# Designing a minibinder against a Hymenobacter DinB family protein

The target was a DinB family protein from Hymenobacter. Its site was mostly helical, a hydrophobic patch bordered by acidic and polar side chains.

Target sequence: MAVYSPTVATPPLAESQAQLRQQLDLLTDFWNGCSELELSIHPGPGRWSRKEILGHLIDSALNNHRRIVGACLAPPPHQLRPYDQDAWVRVADYQHLPCADLLALWTSLNTLILHLIDRLPPHLLEHEYLTLNGNPTTLHWLISDYALHLEHHVWQIIHGD

Starting 92-residue minibinder: MSEEDEEFLRGGRAVLYKIYKEFKKKARKIKASDLSPEEKAKKIEKIGKKAYAKSDKYVKKAEEVAPNPDDYRLQSILYFREFLLIMTKKFM

Co-folded model of the target and the binder:
Amino acid sequence: MAVYSPTVATPPLAESQAQLRQQLDLLTDFWNGCSELELSIHPGPGRWSRKEILGHLIDSALNNHRRIVGACLAPPPHQLRPYDQDAWVRVADYQHLPCADLLALWTSLNTLILHLIDRLPPHLLEHEYLTLNGNPTTLHWLISDYALHLEHHVWQIIHGD
Amino acid sequence: MSEEDEEFLRGGRAVLYKIYKEFKKKARKIKASDLSPEEKAKKIEKIGKKAYAKSDKYVKKAEEVAPNPDDYRLQSILYFREFLLIMTKKFM
């Protein structure tokens, strides 16, 4: 993504928290102003609908909630565990869930994540995570990346890529 | 880049967001009124233009203080400004 760069210094945690809160408000406003039809349209073959993109953000929230809780419960280093995002969306069948239920779940999960981040002992931000290639990163960076990823997909939903 | 310029850039999304929230509050009041649809559209367009002008003034300053056009803080502000433009138009 054009805004994502691994060489950029990790922003202060408060910036990521503000980013998340702003994106929750913006998507809520957009979503509540759309019809079920607008949210259900696939823009092309193999492309996700807005509902499926929000479903992917639900999956991201579930995986990141587990990651943050895991940092609270075990010492570093932690293993960063990828998942098959397309398979998760297919299995969950977000396309056929009510639009209001998707929004409610997503906002509730992110409210919980914001609560966790707000109470996170500062030393846990330094916890090391290893990618599949063994490259190190920190919980702090991963939280900033979570906010960036969320913003990217909120943009995708709103802009109508 | 000075510390003041860096703080200005980091605060830009909050400033743009506040402008949008003020617009949204006013637009919702207009939509809830008993004005005609034509009068509602005219009033919402007027406040939208004011919100855009405020945002544009801030973005122009951000472009002046950024160390280069590809600065990630500036790019974040520019993305967020476009985001708010889309959202403002959805009220119309």

All structures and changes in binding were predicted by computer, not measured in the lab.

At the start, binder helix 3 covered target Leu26, Phe30, Trp155 and Ile158, while helix 1 placed tyrosines against Leu26 and formed salt bridges with target Asp25, Asp29 and Glu151. Each round applied substitutions to the incumbent, the best design so far.

## Aromatic residues of binder helices 1 and 3

In round 1, modeling suggested that the binder lost much of its affinity upon Tyr20Leu and Tyr72Leu. Binder Tyr20 had rested on target Leu26, whereas Tyr72 had no persistent target contact. The variant could not be placed reliably. Leucine may have lacked the reach of the ring at position 20, but the two effects could not be separated, and neither substitution was kept.

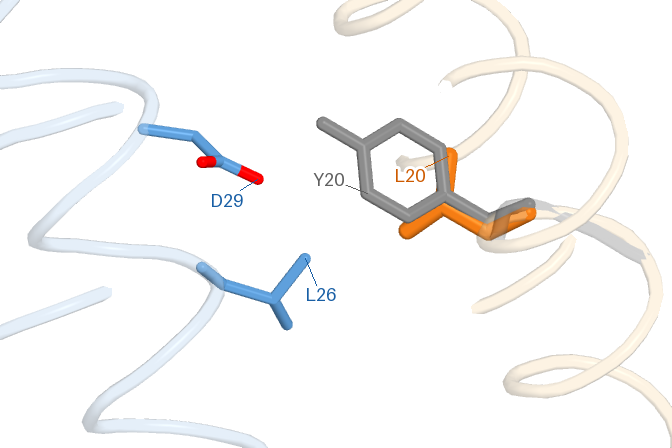
Tyr20Leu overlaid on the earlier pose, with the old side chain in gray, the new one in orange, and target Leu26 and Asp29 in blue. These views use one predicted model apiece and draw its polar contacts as dashes; the text counts only contacts that most of the models share.

Once Phe83Tyr and Leu84Glu were introduced in round 2, the design became a far weaker predicted binder and was discarded. Binder Phe83 had nestled among target Gln23, Leu26, Val154, Trp155 and Ile158, and binder Leu84 also touched Leu26. No dependable pose emerged. Burying either a hydroxyl or a carboxylate in this greasy patch was plausibly costly.

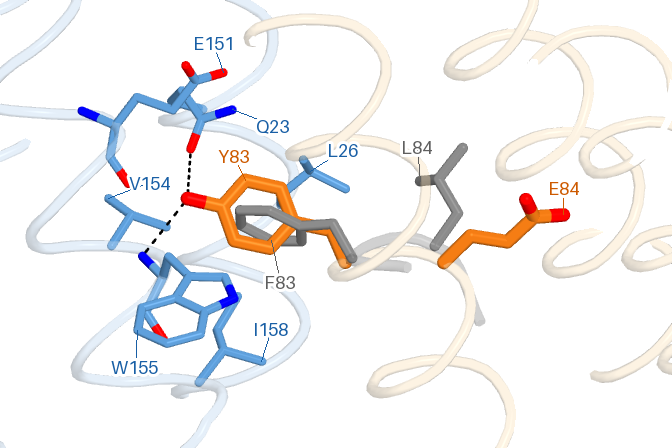
Phe83Tyr and Leu84Glu with target Gln23, Leu26, Val154, Trp155 and Ile158.

Tyr72Met, in round 3, left the predicted interaction essentially undisturbed and was not adopted. Neither side chain held a steady contact with the target, which probably explained the tolerance, although binder Phe83 stopped touching target Gln23.

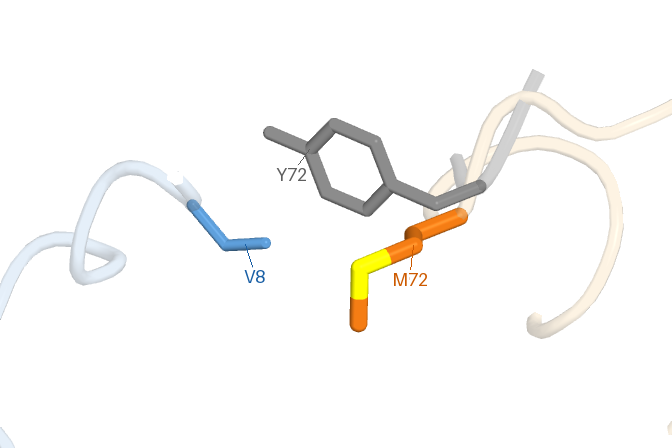
Tyr72Met with target Val8.

## The hydrophobic patch and its rim

The Glu82Val variant of round 4 was expected to bind far more weakly than the incumbent, which stayed. Binder Glu82 had lain against target Trp155, and with valine the complex became uncertain. A short, branched residue may have suited both this rim and the helix poorly.

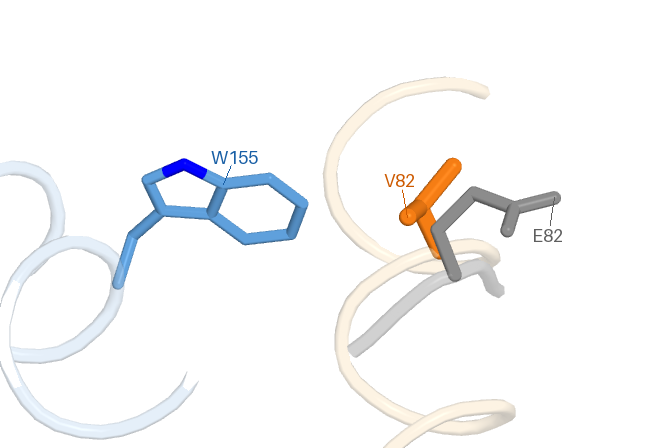
Glu82Val with target Trp155.

With Tyr20Asn in place in round 5, predicted binding was weaker than for the incumbent, so tyrosine was retained. The variant had no trustworthy pose. Small, polar asparagine was presumably a poor replacement for a broad ring covering target Leu26.

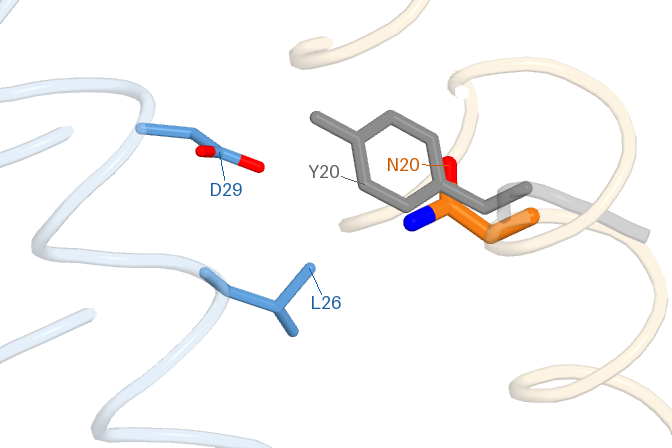
Tyr20Asn with target Leu26 and Asp29.

Modeling of round 6 suggested a large loss of affinity upon Ala14Leu and Met87Arg, and both were dropped. Binder Ala14 had only grazed target Gln22, while Met87 lay across target Asp29, Phe30 and Ile158. The variant's placement was unresolved. Either added bulk at position 14 or a charge beside the hydrophobic patch could have been responsible.

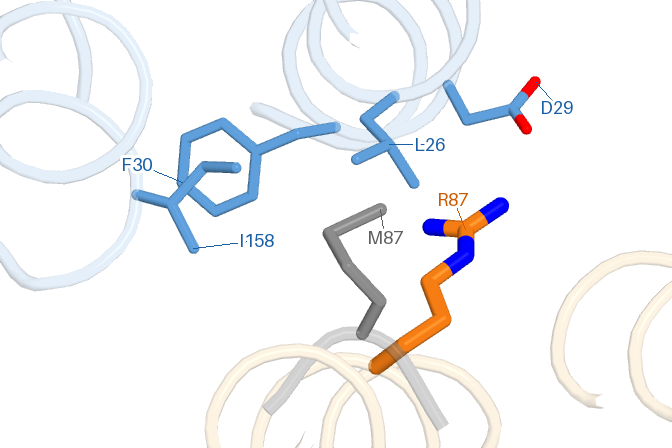
Met87Arg with target Leu26, Asp29, Phe30 and Ile158.

## Charged positions in and around the interface

Once Glu64Lys was introduced in round 7, the design became a tighter predicted binder and the new incumbent. This helix 2 position had no lasting target contact before or after, though binder Arg10 gained packing against target Pro12. A more positive binder may have suited the acidic site, but the contacts offered no direct explanation.

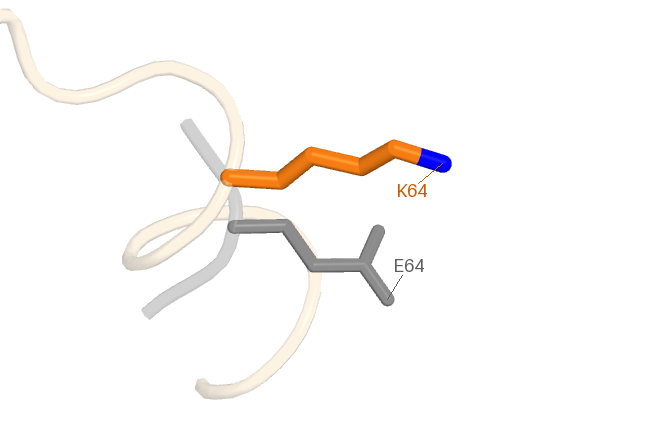
Glu64Lys, with no target residue close enough to draw.

Due to Glu82Met in round 8, the modeled interaction was severely undermined, and glutamate stayed. Methionine still touched target Trp155, but binder Arg10 parted from target Pro12, and binder Met87 from target Leu26. Together with the valine result, this suggested that glutamate's charge or polarity mattered in this pose, beyond simply reaching the tryptophan.

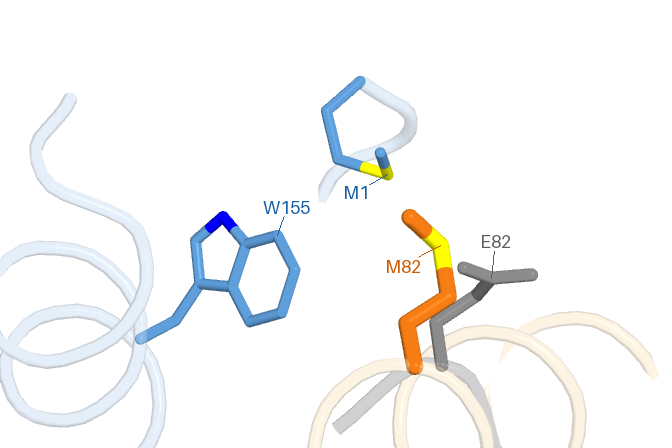
Glu82Met with target Met1 and Trp155.

Round 9's variant, Arg13Tyr with Lys90Val, was expected to bind much more weakly than the incumbent and was set aside. Binder Arg13 had formed a salt bridge with target Glu151, and binder Lys90 had leaned on target Phe30. No convincing pose remained. Tyrosine lacked the charge and valine the length, and either loss could have mattered.

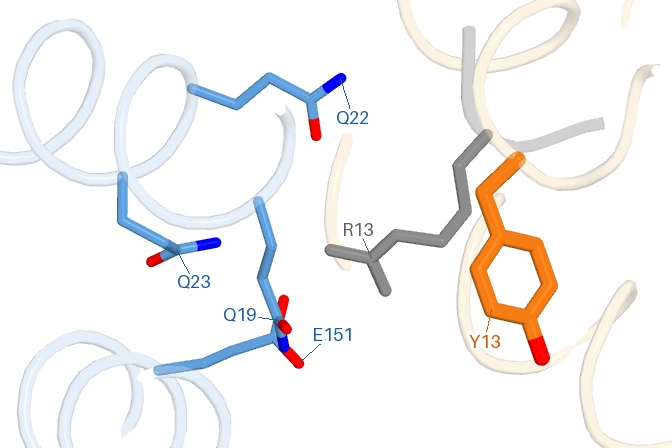
Arg13Tyr overlaid on the earlier pose, with target Gln19, Gln22, Gln23 and Glu151.

With Tyr79Lys and Met87Arg in place in round 10, computed binding was far weaker, and the incumbent stood. Binder Tyr79 had contacted target Glu151 and Trp155, while Met87 met target Leu26, Asp29, Phe30 and Ile158. The binder shifted: its Lys79 lay against target Trp141, Asp145 and Leu148, hydrogen bonding to Ser144 and the Trp141 backbone, and its Arg87 touched and hydrogen bonded to target His152.

Meanwhile, binder Tyr20, Arg28 and Phe83 let go of target Leu26, Asp29 and Gln23, respectively. The new polar contacts apparently did not repay the lost packing.

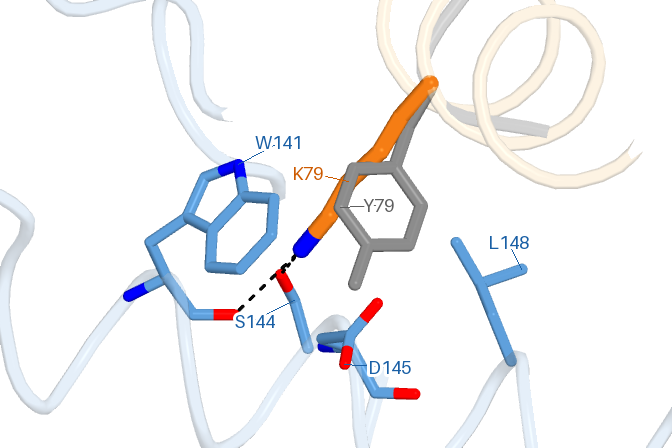
Tyr79Lys, with the old binder overlaid on the new pose, beside target Trp141, Ser144, Asp145 and Leu148.

In round 11, modeling pointed to sharply reduced affinity upon Tyr20Leu and Ile86Lys, so neither was carried forward. Binder Tyr20 had covered target Leu26, and binder Ile86 had fitted against target Trp155, Ile158 and His159. The variant could not be positioned with confidence. A charge on that largely nonpolar surface was one possible cause, and the missing ring another.

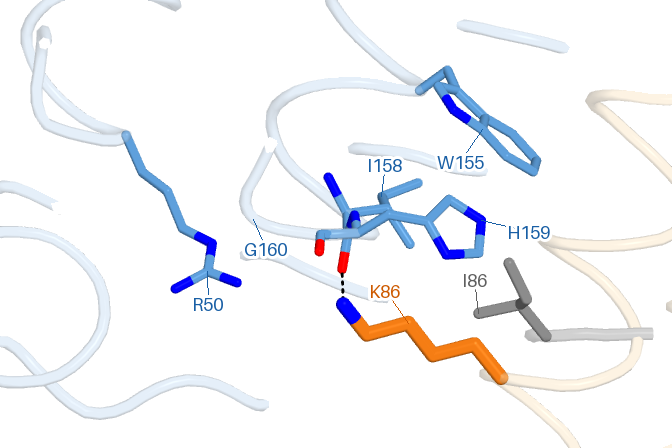
Ile86Lys with target Trp155, Ile158 and His159.

Once Glu3Lys was introduced in round 12, the design became a weaker predicted binder and did not replace the incumbent. Neither residue at this helix 1 position engaged the target steadily, and binder Arg10 lost its packing on target Pro12. The contacts explained little, but added positive charge was evidently not favored everywhere.

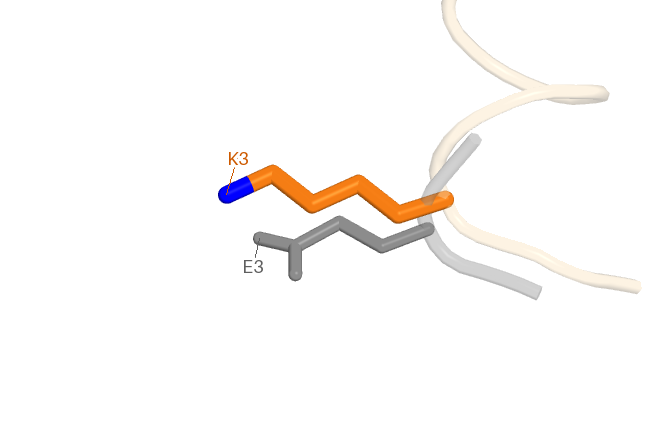
Glu3Lys, with no target residue near enough to show.

## The binder face opposite target Gln22, Leu26 and Trp155

Due to Tyr17Lys and Glu82Gly in round 13, the predicted interaction was badly undermined, and the pair was rejected. Binder Tyr17 had spanned target Gln22, Asp25 and Leu26, with a hydrogen bond to Asp25, while binder Glu82 had met target Trp155. No reliable pose was found. Losing the ring, losing the glutamate or loosening helix 3 with glycine could each have contributed.

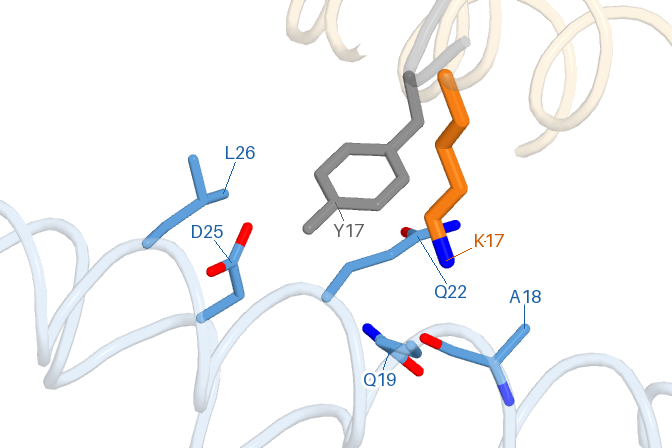
Tyr17Lys overlaid on the earlier pose, with target Gln22, Asp25 and Leu26.

Round 14's variant, Glu3Lys with Phe80Leu, was expected to bind far more tightly and became the incumbent, with Glu64Lys retained. Binder Lys3 made no steady target contact. Binder Phe80 had touched target Gln22 and Leu26, whereas Leu80 bridged Leu26 and Trp155 in a shifted pose.

Binder Arg13 gained packing on target Gln19. Target Asp29 gained a hydrogen bond from binder Tyr20 and packing from Lys24, but lost its salt bridge with binder Arg28. Binder Tyr79 left target Glu151, and binder Glu82 left target Trp155.

Since Glu3Lys alone had hurt the same incumbent, the gain pointed to Phe80Leu, at least alongside Lys3. The smaller leucine may have let helix 3 settle more snugly onto the patch.

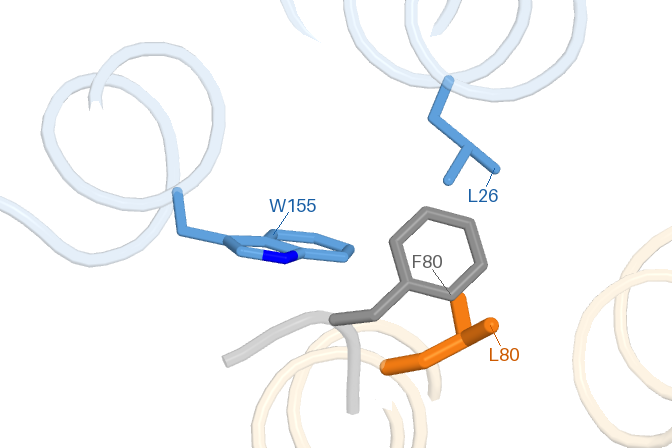
Phe80Leu, with the old binder overlaid on the new pose, beside target Leu26 and Trp155.

With Arg13His in place in round 15, modeled binding was weaker than for the new incumbent, so arginine stayed. It had lain along target Gln19 and Gln22 and paired with Glu151. Histidine touched and hydrogen bonded to Gln22, and binder Tyr20 gained packing on target Asp29. These apparently did not compensate for a salt bridge that the shorter, mostly neutral histidine failed to keep.

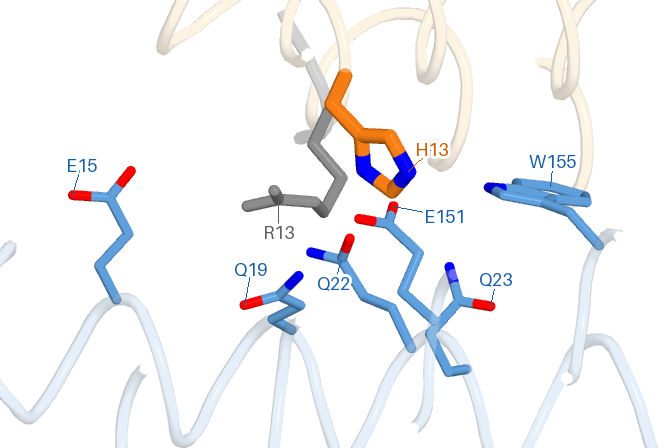
Arg13His with target Gln19, Gln22 and Glu151.

## Binder helix 3 over target Phe30, Trp155 and Ile158

Modeling in round 16 suggested that affinity fell steeply upon Phe83Met, which was not kept. The ring had sat against target Leu26, Trp155 and Ile158, whereas methionine met Gln23, Glu151 and Trp155. Binder Arg13, Arg28 and Tyr79 gained interactions with target Gln22, Asp29 and Glu151, respectively, while binder Tyr72, Ser76 and Tyr79 lost interactions with target Leu148, Glu151 and His159. A flexible chain seemed unable to fill the hydrophobic center as the ring had.

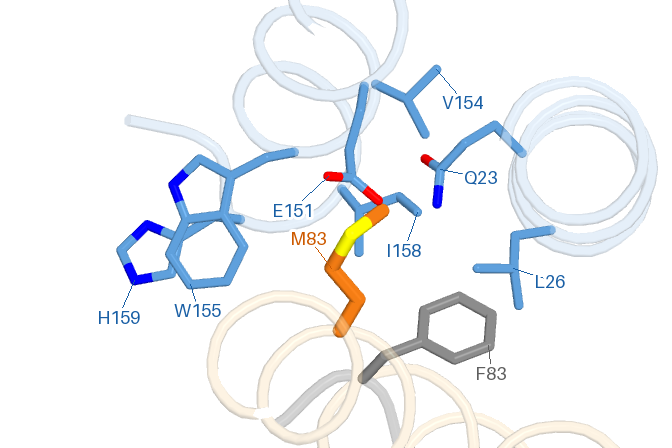
Phe83Met with target Gln23, Leu26, Glu151, Trp155 and Ile158.

Once Met87Ile and Lys90Arg were introduced in round 17, the design became a much weaker predicted binder, and the incumbent held. Binder Met87 had contacted target Asp29 and Phe30, but isoleucine met Leu26 and Ile158. Binder Arg90 preserved lysine's packing on target Phe30 and salt bridge with Glu38, and hydrogen bonded to the backbone of Gly33, which lysine had rested against.

The pose moved, costing binder Arg13, Tyr72 and Ser76 their respective contacts with target Gln19, Leu148 and Glu151, despite the same gains elsewhere as in round 16. Branched isoleucine might have displaced the helix, but neither substitution was tested alone.

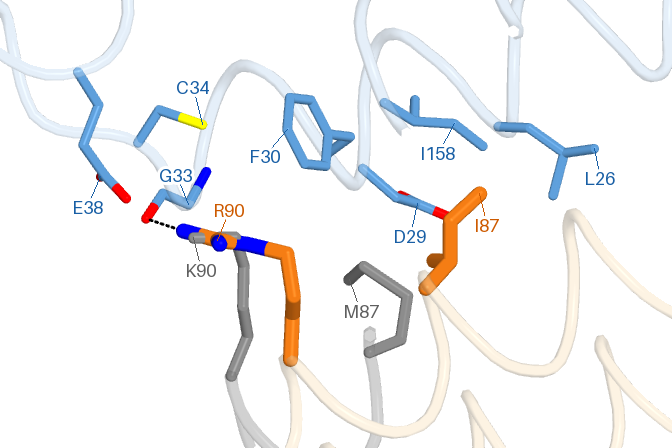
Met87Ile and Lys90Arg with target Leu26, Asp29, Phe30, Gly33, Glu38 and Ile158.

Due to Phe83Glu in round 18, the computed interaction was greatly undermined, and phenylalanine remained. The variant had no credible pose. Replacing the ring among target Leu26, Trp155 and Ile158 probably removed central packing and imposed the cost of burying a charge.

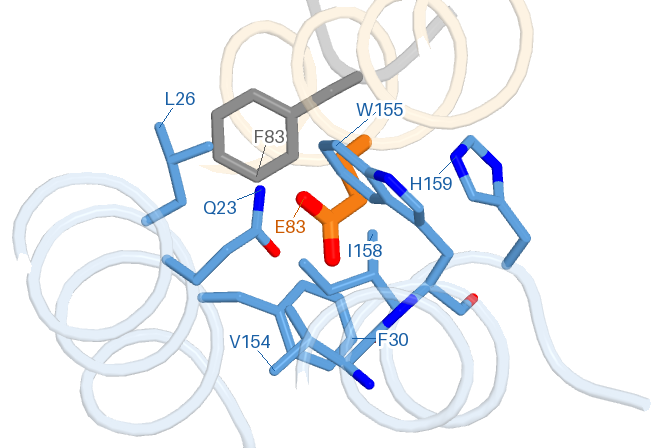
Phe83Glu overlaid on the earlier pose, with target Leu26, Phe30, Trp155 and Ile158.

## The whole interface

The best design came from round 14. It carried Glu3Lys, Glu64Lys and Phe80Leu, had a confidently modeled interface, and was predicted to bind far better than the start.

Final sequence: MSKEDEEFLRGGRAVLYKIYKEFKKKARKIKASDLSPEEKAKKIEKIGKKAYAKSDKYVKKAEKVAPNPDDYRLQSILYLREFLLIMTKKFM

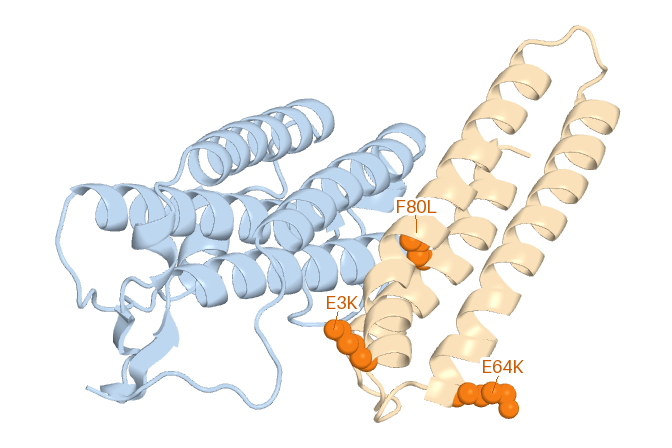
The final complex, with the target in pale blue, the binder in pale orange, and side chains that differ from the start as orange spheres.

The predictions favored a nonpolar helix 3 face over target Leu26, Phe30, Trp155 and Ile158: an aromatic Phe83 at the center, a smaller leucine at 80, and Ile86 and Met87 alongside. At the edges, binder Lys90 reached target Glu38, binder Ser76 hydrogen bonded to target Glu151, and binder Tyr79 covered target Trp155 and His159.

On helix 1, they favored Tyr17 and Tyr20, which combined packing on target Leu26 with hydrogen bonds to Asp25 and Asp29. The binder's long, basic Arg10, Arg13, Lys21 and Lys24 paired with target Glu15, Glu151, Asp25 and Asp29, respectively. Among these positions, single substitutions directly supported binder Arg13, Tyr20 and Phe83.

The predictions disfavored shrinking those residues, or replacing binder Glu82 with a nonpolar residue in the earlier pose. They also argued against charge on the hydrophobic face, directly at binder position 83 and only through paired substitutions at 79, 84, 86 and 87.